# Antibody Fv edits against a DUF1330 protein

The target is a DUF1330 domain-containing protein from Planktomarina temperata, possibly a single domain of it.

Target sequence: MPKGYILSAHRSEANAAKKAAYNLLARDALKLAGGQVIVMAKPGSNLSVRENGIEQSTVIIKFQSYELALAAYESPQYQEALAALDGGADRDVRIFEGL

Starting Fv: VH: EVQLVQSGAEVKKPGASVKVSCKASGYTITDYMMYWVRQAPGQGLEWIGEINTKIGKANFNEKFKSRATLTVDTSTSTAYLELSSLRSEDTAVYYCARGATGKYWGQGTLVTVSS VL: DIQMTQSPSSLSASVGDRVTITCKASQNIDSVLAWFQQKPGKAPKGLIYSATTLHSGVPSRFSGSGSGTDFTLTISSLQPEDFATYYCQQLDYNSITFGQGTKVEIK

Structure prediction before any mutation:
Amino acid sequence: MPKGYILSAHRSEANAAKKAAYNLLARDALKLAGGQVIVMAKPGSNLSVRENGIEQSTVIIKFQSYELALAAYESPQYQEALAALDGGADRDVRIFEGL
Amino acid sequence: EVQLVQSGAEVKKPGASVKVSCKASGYTITDYMMYWVRQAPGQGLEWIGEINTKIGKANFNEKFKSRATLTVDTSTSTAYLELSSLRSEDTAVYYCARGATGKYWGQGTLVTVSS
Amino acid sequence: DIQMTQSPSSLSASVGDRVTITCKASQNIDSVLAWFQQKPGKAPKGLIYSATTLHSGVPSRFSGSGSGTDFTLTISSLQPEDFATYYCQQLDYNSITFGQGTKVEIK
């Protein structure tokens, strides 16, 4: 069965307080939706960047299907987390299906 | 009005098991994670684990992983903590709490483990 | 495993005093830190989440600050109902850890 994924790659350093409020709510929302964090990469640690990539935090969350990954993003609980983020981060967010 | 109502106090002997219930009302139990925390007399708060109330998957503090079980019965809107192989140091007040923000807590359930 | 160290373990203060309690994480927790108040025989009560955000209904004399590893709860003017034990808590994706608690007592 192909899995679903959400990739979040920051383009700049996030507002610390807004990111913390988002992270708190998003932790529960994504877990409740069946998400599993499989990548948590930070600059200066476990992240290398090439080809005009941006050296900022990168997270990948795995779901049992693409449809579940899509539903997780649209869930009321995750939307509450996004509201708490309130423009405090500039992210490249991609939702995709694996092979 | 969100409420978490826990089962009554328990007295157990060493080696026994206890099952504490936490009935949720005022919201749909599958919409939020449920957390379990305990507090021994005169001591601080200790996280036991959490349960995804939608799919029933639990995650535990390593200290409790071998002895604790978290379940949810969505038909009765009730979460359960079961702790086995009880010892005297398991004497504590056990709390359920809804969600990571810590806004809503049960009233606590005293479990006493004594000979 | 993230450890949370509170200081002091206890303090004595008078009504009207400014009280400061600190919490140090063993590693960066990205300000995902909460503060709880607990009175004897009662369940904990959330005061602050995400290091700085007050829960609704919490008096404005409570404030939180800090980021990364070092966090502070401040009570700007201590009131009689504020004598309690205070706990910090961190949440990462895999675990939740509480500080040891700080008991605030009447002088």
């Amino acid at each position: 069965m192909p899995k679903g994924y959400i990739l979040s790659a920051h383009r700049s350093e996030a507002n610390a307080a807004k990111k913390a409020a988002y992270n708190l709510l998003a932790r529960d929302a994504l877990k409740l939706a069946g998400g599993q964090v499989i990548v948590m990469a930070k600059p200066g640690s476990n992240l290398s960047v090439r080809e005009n990539g941006i050296e900022q935090s990168t997270v990948i969350i795995k779901f049992q299907s693409y449809e579940l990954a899509l539903a997780a993003y649209e869930s009321p609980q995750y939307q509450e987390a996004l509201a708490a983020l309130d423009g405090g981060a500039d992210r490249d967010v991609r939702i995709f299906e694996g092979l | 009005e969100v409420q978490l109502v826990q089962s009554g106090a328990e007295v157990k002997k060493p080696g026994a098991s206890v099952k504490v219930s936490c009935k949720a009302s005022g919201y749909t139990i599958t919409d939020y994670m449920m957390y379990w925390v305990r507090q021994a007399p005169g001591q601080g708060l200790e996280w036991i684990g959490e349960i995804n109330t939608k799919i029933g998957k639990a995650n535990f503090n390593e200290k409790f992983k071998s002895r604790a079980t978290l379940t949810v019965d969505t038909s009765t809107s009730t979460a359960y903590l079961e702790l086995s192989s009880l010892r005297s140091e398991d004497t504590a007040v056990y709390y359920c709490a809804r969600g990571a923000t810590g806004k809503y807590w049960g009233q606590g359930t005293l479990v006493t483990v004594s000979s | 495993d993230i450890q949370m160290t509170q200081s002091p373990s206890s303090l004595s203060a008078s009504v009207g005093d400014r009280v400061t309690i600190t919490c140090k994480a063993s590693q960066n927790i990205d300000s995902v830190l909460a503060w709880f108040q607990q009175k004897p025989g009662k369940a904990p009560k959330g005061l602050i989440y995400s290091a700085t955000t007050l829960h609704s209904g919490v008096p404005s004399r409570f404030s939180g600050s800090g980021s990364g590893t070092d966090f502070t709860l401040t009570i700007s003017s201590l009131q009689p109902e504020d004598f309690a034990t205070y706990y910090c808590q961190q949440l990462d994706y895999n675990s939740i850890t509480f500080g040891q608690g700080t008991k605030v007592e009447i002088k």

The site centres on a target helix presenting hydrophobic Ala20, Ala21, Leu24 and Leu32 alongside charged Arg27, Asp28 and Lys31, with Gly35, Val37 and Lys42 nearby. Numbering is sequential along each chain. All structures are modelled, and every effect on binding is computed from them rather than measured. Each round edits the current lead and is compared with it.

## Round 1

With serine in place of heavy-chain Ala100 and glycine in place of light-chain Ser95, predicted affinity is unchanged. The new CDR-H3 hydroxyl hydrogen-bonds to target Asp28 and the Leu24 backbone, perhaps only repaying the cost of shedding water. Light-chain position 95 just grazes target Arg27 either way.

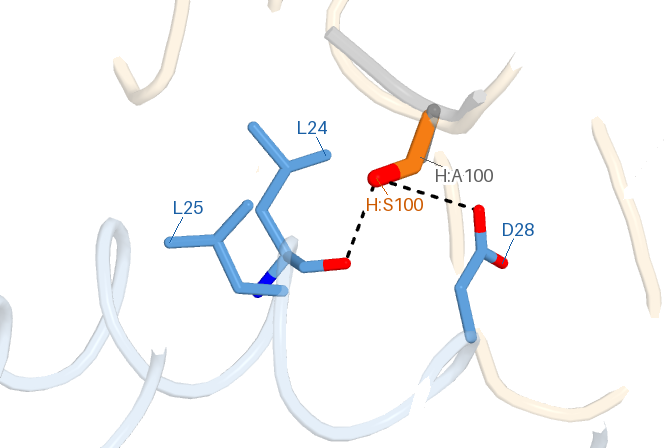
Heavy-chain Ala100 (gray, old) becomes serine (orange, new) beside target Leu24, Leu25 and Asp28 (blue). In every panel, a dashed line is a polar contact in that particular model; only those that persist from model to model count as bonds in the text.

## Round 2

Tryptophan in place of light-chain Ser95 leaves predicted affinity level. Even this large ring only skims target Arg27, suggesting a peripheral position.

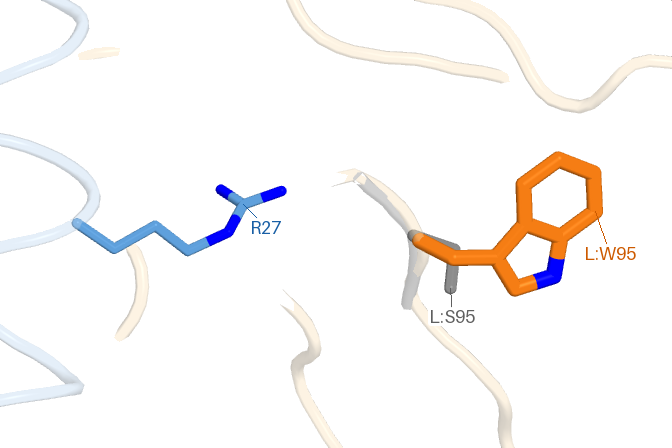
Tryptophan replaces light-chain Ser95 near target Arg27.

## Round 3

Leucine in place of heavy-chain Met33, with serine in place of heavy-chain Ala100, gives similar predicted affinity. Leucine preserves methionine's nonpolar contact with target Asp28, Lys31 and Leu32. Serine adds a hydrogen bond to Asp28 but loses contact with Leu24.

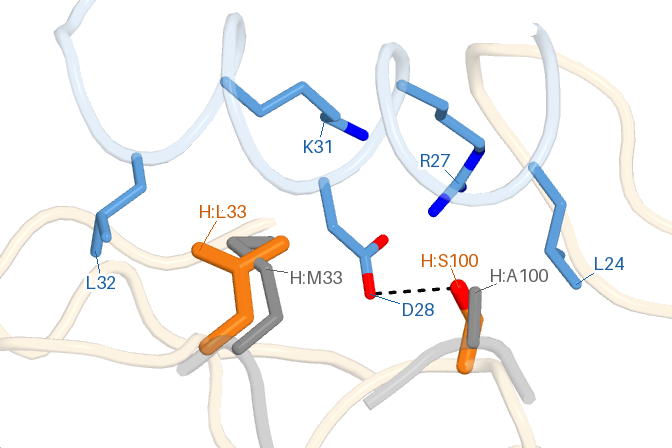
Heavy-chain Leu33 and Ser100 with target Leu24, Arg27, Asp28, Lys31 and Leu32.

## Round 4

Leucine goes in place of heavy-chain Asn59 and serine in place of light-chain Val32, and predicted affinity holds steady. The leucine remains marginal to target Lys31. Serine gives up valine's packing against target Ala20 and Leu24, a loss the pair apparently tolerates.

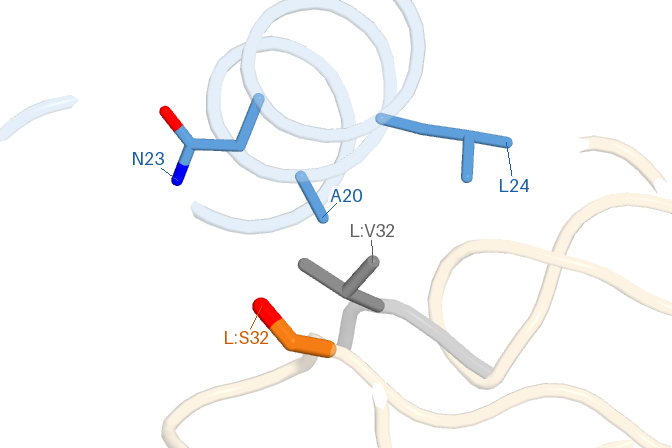
Serine replaces light-chain Val32 near target Ala20, Asn23 and Leu24.

## Round 5

Predicted affinity stays about the same with isoleucine in place of light-chain Tyr93. This CDR-L3 residue keeps its backbone hydrogen bonds to target Arg27 and Lys31 and still meets Val37. Tyrosine's packing against Arg27 and Lys31 and its bond to the Gly35 backbone seem dispensable.

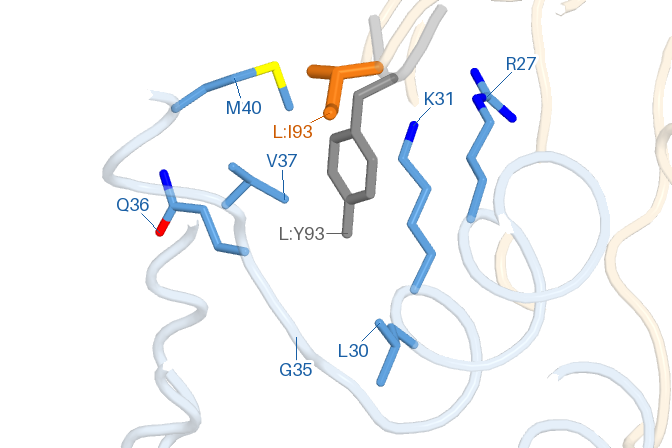
Isoleucine replaces light-chain Tyr93 near target Arg27, Lys31, Gly35 and Val37.

## Round 6

The light chain takes phenylalanine in place of Leu91 and arginine in place of Tyr93, and predicted affinity is lower. Phenylalanine still meets target Leu24 and Arg27, whereas arginine keeps only a backbone bond to Lys31. Lost packing and a positive charge beside target Arg27 and Lys31 are plausible causes, though neither edit is isolated.

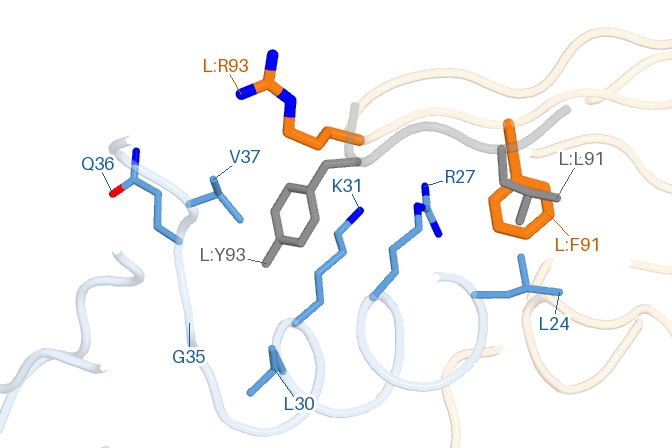
Light-chain Phe91 and Arg93 with target Leu24, Arg27, Lys31 and Val37.

## Round 7

Phenylalanine in place of both heavy-chain Thr53 and light-chain Tyr49 makes no appreciable difference to predicted affinity. Heavy-chain position 53 loses its faint touch on target Leu32. The light-chain framework ring still rests against target Leu24, so its hydroxyl appears unnecessary.

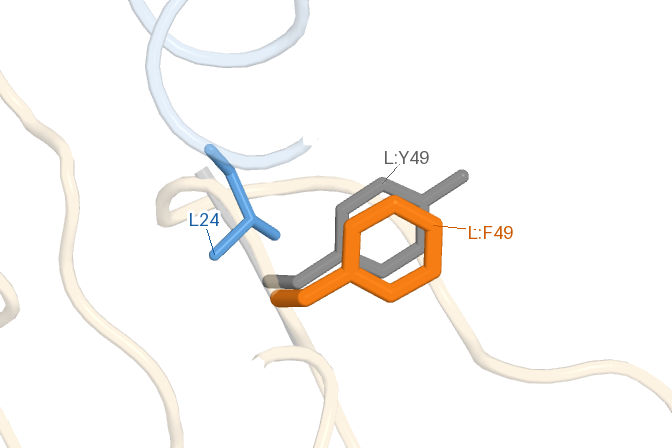
Phenylalanine replaces light-chain Tyr49 beside target Leu24.

## Round 8

With asparagine in place of heavy-chain Thr53 and isoleucine in place of light-chain Asp92, predicted affinity is lower. Asparagine remains peripheral to target Leu32. Light-chain position 92 loses its backbone bond to target Arg27, although neighbouring Leu91 gains one, and light-chain Ser50 releases target Ala21. The light-chain loops may shift, or miss a negative charge near Arg27, but the edits cannot be separated.

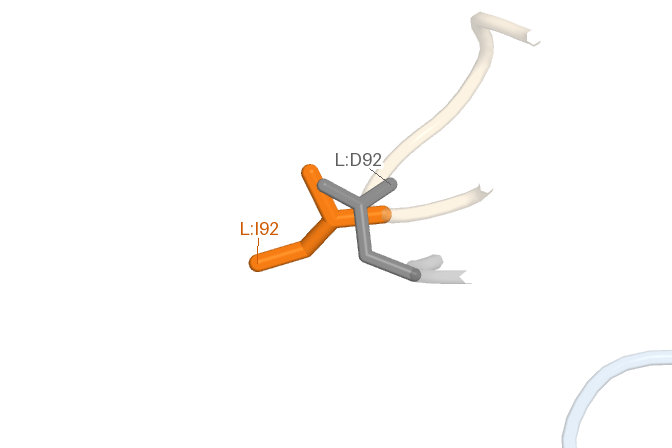
Isoleucine replaces light-chain Asp92, with no target residue close enough to draw.

## Round 9

Glycine in place of heavy-chain Ala100, plus tryptophan in place of light-chain Leu91, leaves predicted affinity comparable. Both positions lose target Leu24, while tryptophan spreads over Arg27, Asp28 and Lys31. That added surface may offset lost polar contacts to Arg27, including the salt bridge from heavy-chain Glu50.

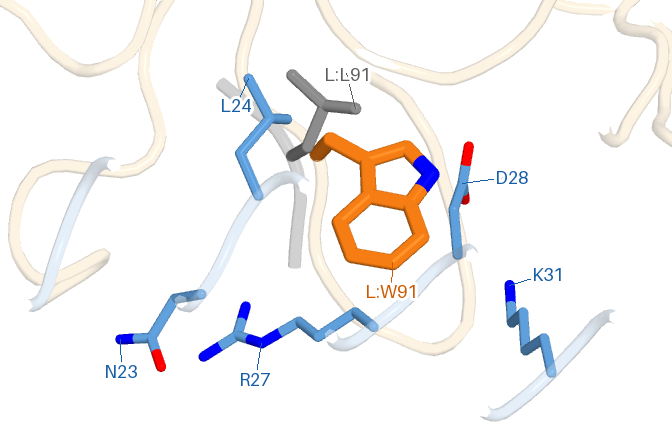
Tryptophan replaces light-chain Leu91 near target Leu24, Arg27, Asp28 and Lys31.

## Round 10

Histidine in place of heavy-chain Met33 makes predicted affinity far lower. This CDR-H1 position still meets target Asp28, Lys31 and Leu32, and even gains a hydrogen bond to the Leu32 backbone. A rigid, polar ring probably fits poorly where methionine and leucine are accepted. Heavy-chain Glu50 also ends up near the like charge of target Asp28.

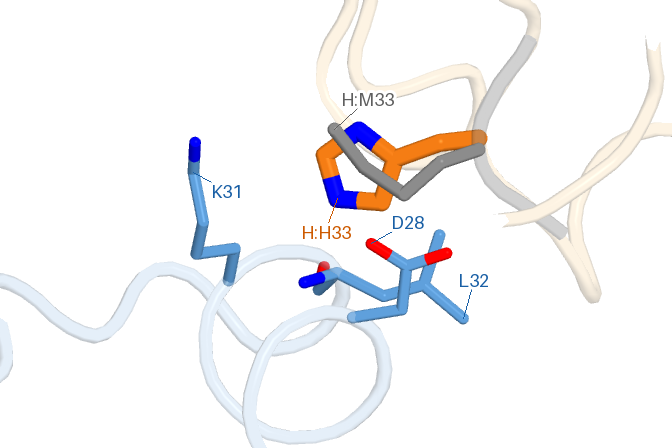
Histidine replaces heavy-chain Met33 against target Asp28, Lys31 and Leu32.

## Round 11

Predicted affinity hardly moves with leucine in place of heavy-chain Tyr32. Both side chains only brush target Leu32, so little seems at stake.

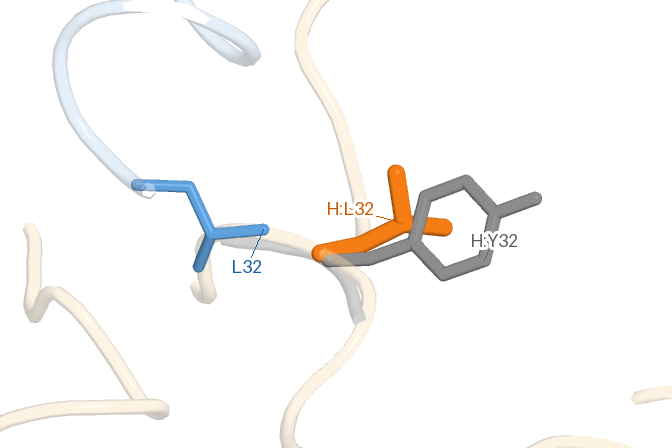
Leucine replaces heavy-chain Tyr32 near target Leu32.

## Round 12

With tryptophan in place of light-chain Tyr93, predicted affinity is higher, and this design becomes the current lead. The backbone bonds to target Arg27 and Lys31 persist, as does packing against those residues and Val37. The larger ring gives up the hydrogen bond to target Gly35 but now lies against Leu30, Gly35 and Gln36. Broader coverage of the helix end and the following strand likely explains the gain.

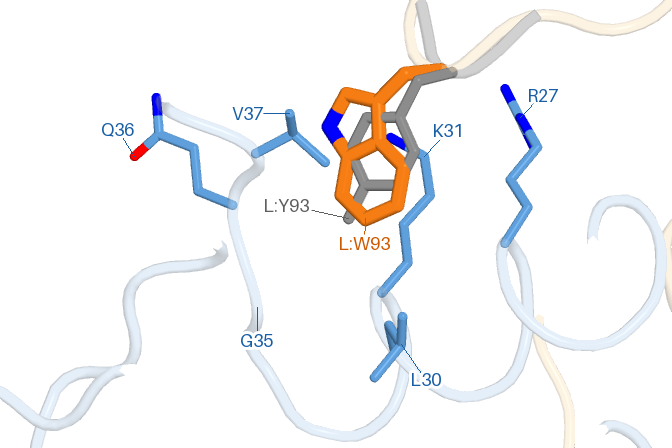
Tryptophan replaces light-chain Tyr93 against target Arg27, Leu30, Lys31, Gly35, Gln36 and Val37.

## Round 13

Threonine in place of heavy-chain Lys54, with tyrosine back in place of light-chain Trp93, gives lower predicted affinity. Tyrosine regains its bond to target Gly35 but surrenders the wider coverage, which fits round 12. The shorter threonine scarcely reaches target Leu32, and its own cost is unknown.

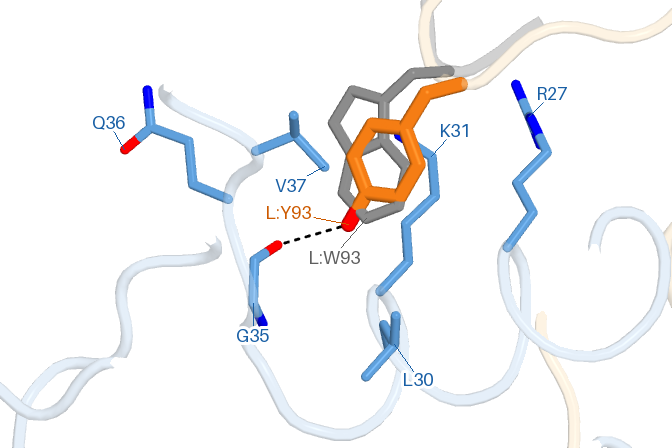
Tyrosine replaces light-chain Trp93 near target Arg27, Leu30, Lys31, Gly35, Gln36 and Val37.

## Round 14

Glycine goes in place of both heavy-chain Ala100 and light-chain Ser31, and predicted affinity is higher. Both edits join Trp93 in the current lead.

Heavy-chain Gly100 keeps the backbone bond to target Asp28 but loses Leu24, while light-chain position 31 stays marginal to target Ala20. Heavy-chain Tyr35 loses its bond to target Arg27, and heavy-chain Glu50 approaches target Asp28. These contacts do not explain the gain. Glycine may let the loops settle more comfortably, but neither edit earns individual credit.

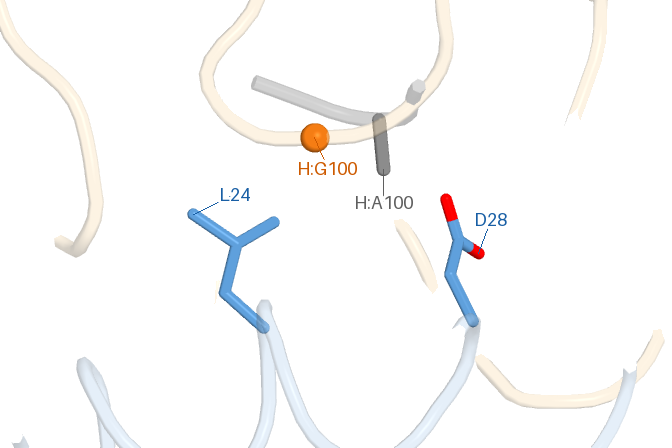
Glycine replaces heavy-chain Ala100 beside target Leu24 and Asp28.

## Round 15

Leucine in place of heavy-chain Met33 and valine in place of light-chain Leu91 leave predicted affinity essentially as it was. Leucine again covers target Asp28, Lys31 and Leu32, and valine meets Leu24 as well as Arg27. Both look like interchangeable aliphatic choices.

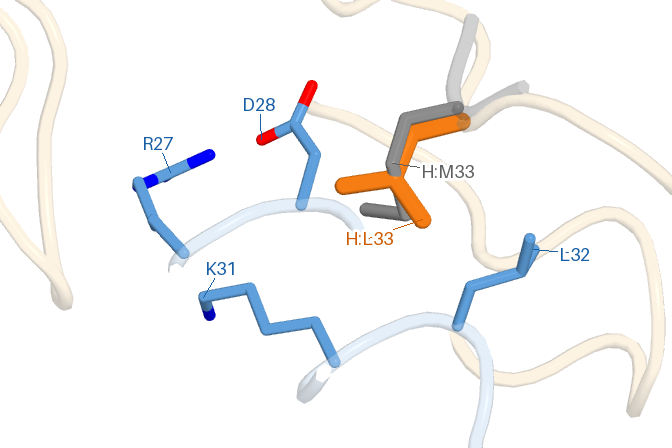
Leucine replaces heavy-chain Met33 near target Arg27, Asp28, Lys31 and Leu32.

## Round 16

Predicted affinity is far lower with isoleucine in place of heavy-chain Gly100. Isoleucine keeps the backbone bond to target Asp28 and adds packing against Leu24 and Asp28. Since glycine, alanine and serine are all accommodated, its branched bulk probably strains the loop or crowds the Asp28 carboxylate. Extra contact need not mean a better fit.

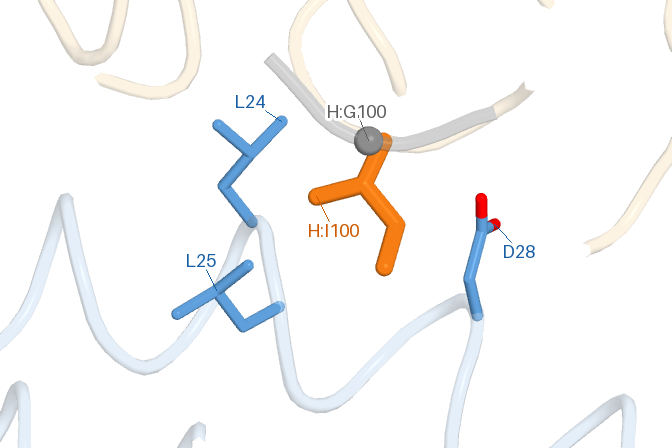
Isoleucine replaces heavy-chain Gly100 against target Leu24, Leu25 and Asp28.

## Round 17

The heavy chain takes leucine in place of both Met33 and Ile55, with no clear change in predicted affinity. Leu33 retains methionine's partners, and Leu55 only skirts target Leu32, Ala33 and Gly34. Elsewhere, heavy-chain Tyr35 regains its bond to target Arg27 while light-chain Trp93 loses its own, possibly an even trade.

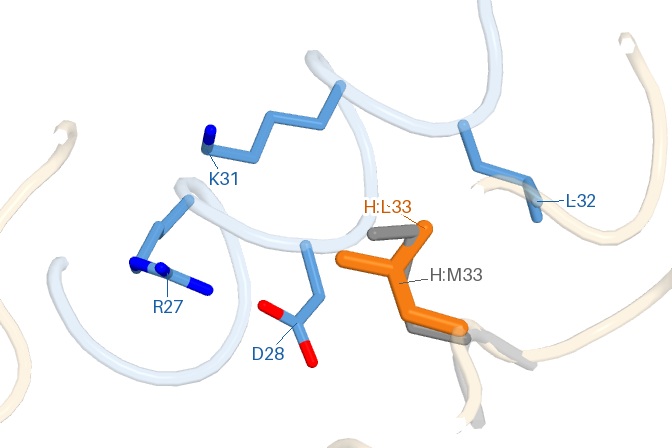
Heavy-chain Leu33, replacing methionine, with target Arg27, Asp28, Lys31 and Leu32.

## Round 18

Valine in place of light-chain Leu91, alone, yields much the same predicted affinity. It adds contact with target Leu24, and heavy-chain Tyr35 bonds to target Arg27 again, but neither brings an evident benefit.

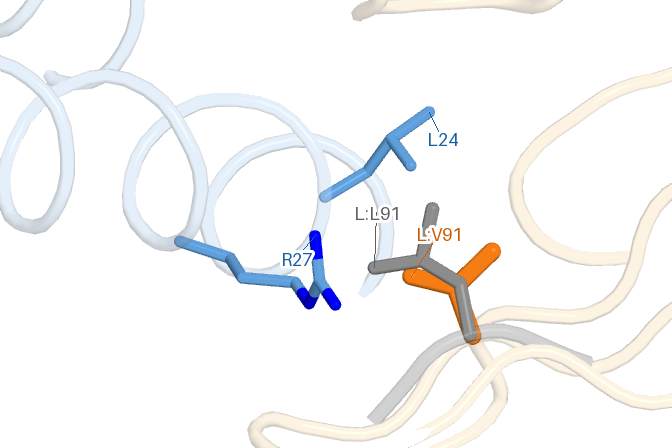
Valine replaces light-chain Leu91 beside target Leu24 and Arg27.

## Final design and what the target wants

The best design is the current lead from round 14, carrying heavy-chain Gly100 and light-chain Gly31 and Trp93. Its predicted affinity is far higher than the starting design's, and its interface is modelled with confidence.

Final Fv: VH: EVQLVQSGAEVKKPGASVKVSCKASGYTITDYMMYWVRQAPGQGLEWIGEINTKIGKANFNEKFKSRATLTVDTSTSTAYLELSSLRSEDTAVYYCARGGTGKYWGQGTLVTVSS VL: DIQMTQSPSSLSASVGDRVTITCKASQNIDGVLAWFQQKPGKAPKGLIYSATTLHSGVPSRFSGSGSGTDFTLTISSLQPEDFATYYCQQLDWNSITFGQGTKVEIK

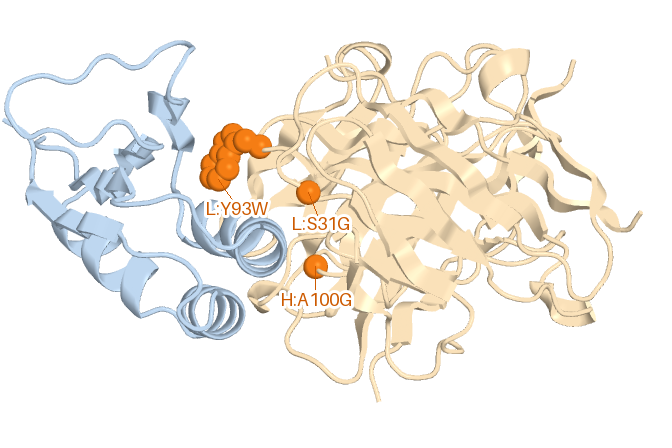
The final complex, with the target pale blue, the binder pale orange and side chains that differ from the start as orange spheres.

The predictions favor tryptophan at light-chain position 93, spanning target Arg27, Leu30, Lys31 and Gly35 through Val37. They favor a very small residue at heavy-chain position 100, bonding to target Asp28 through its backbone; the best design pairs glycine there with light-chain Gly31. Heavy-chain position 33 suits methionine or leucine against target Asp28, Lys31 and Leu32. Light-chain positions 49 and 91 accept alternative hydrophobic residues near target Leu24 and Arg27.

The modelled interface also rests on residues never edited. Heavy-chain Glu50 forms salt bridges with target Arg27 and Lys31, and light-chain Asp30 with target Lys42. Heavy-chain Tyr35 and Asn52 and light-chain Ser50 supply hydrogen bonds along the helix.

The predictions weigh most clearly against histidine at heavy-chain position 33 and isoleucine at heavy-chain position 100. They also caution against light-chain Arg93 and Ile92, though each appears only alongside another edit. Peripheral swaps, such as those at heavy-chain position 32 and light-chain position 95, offer little predicted gain.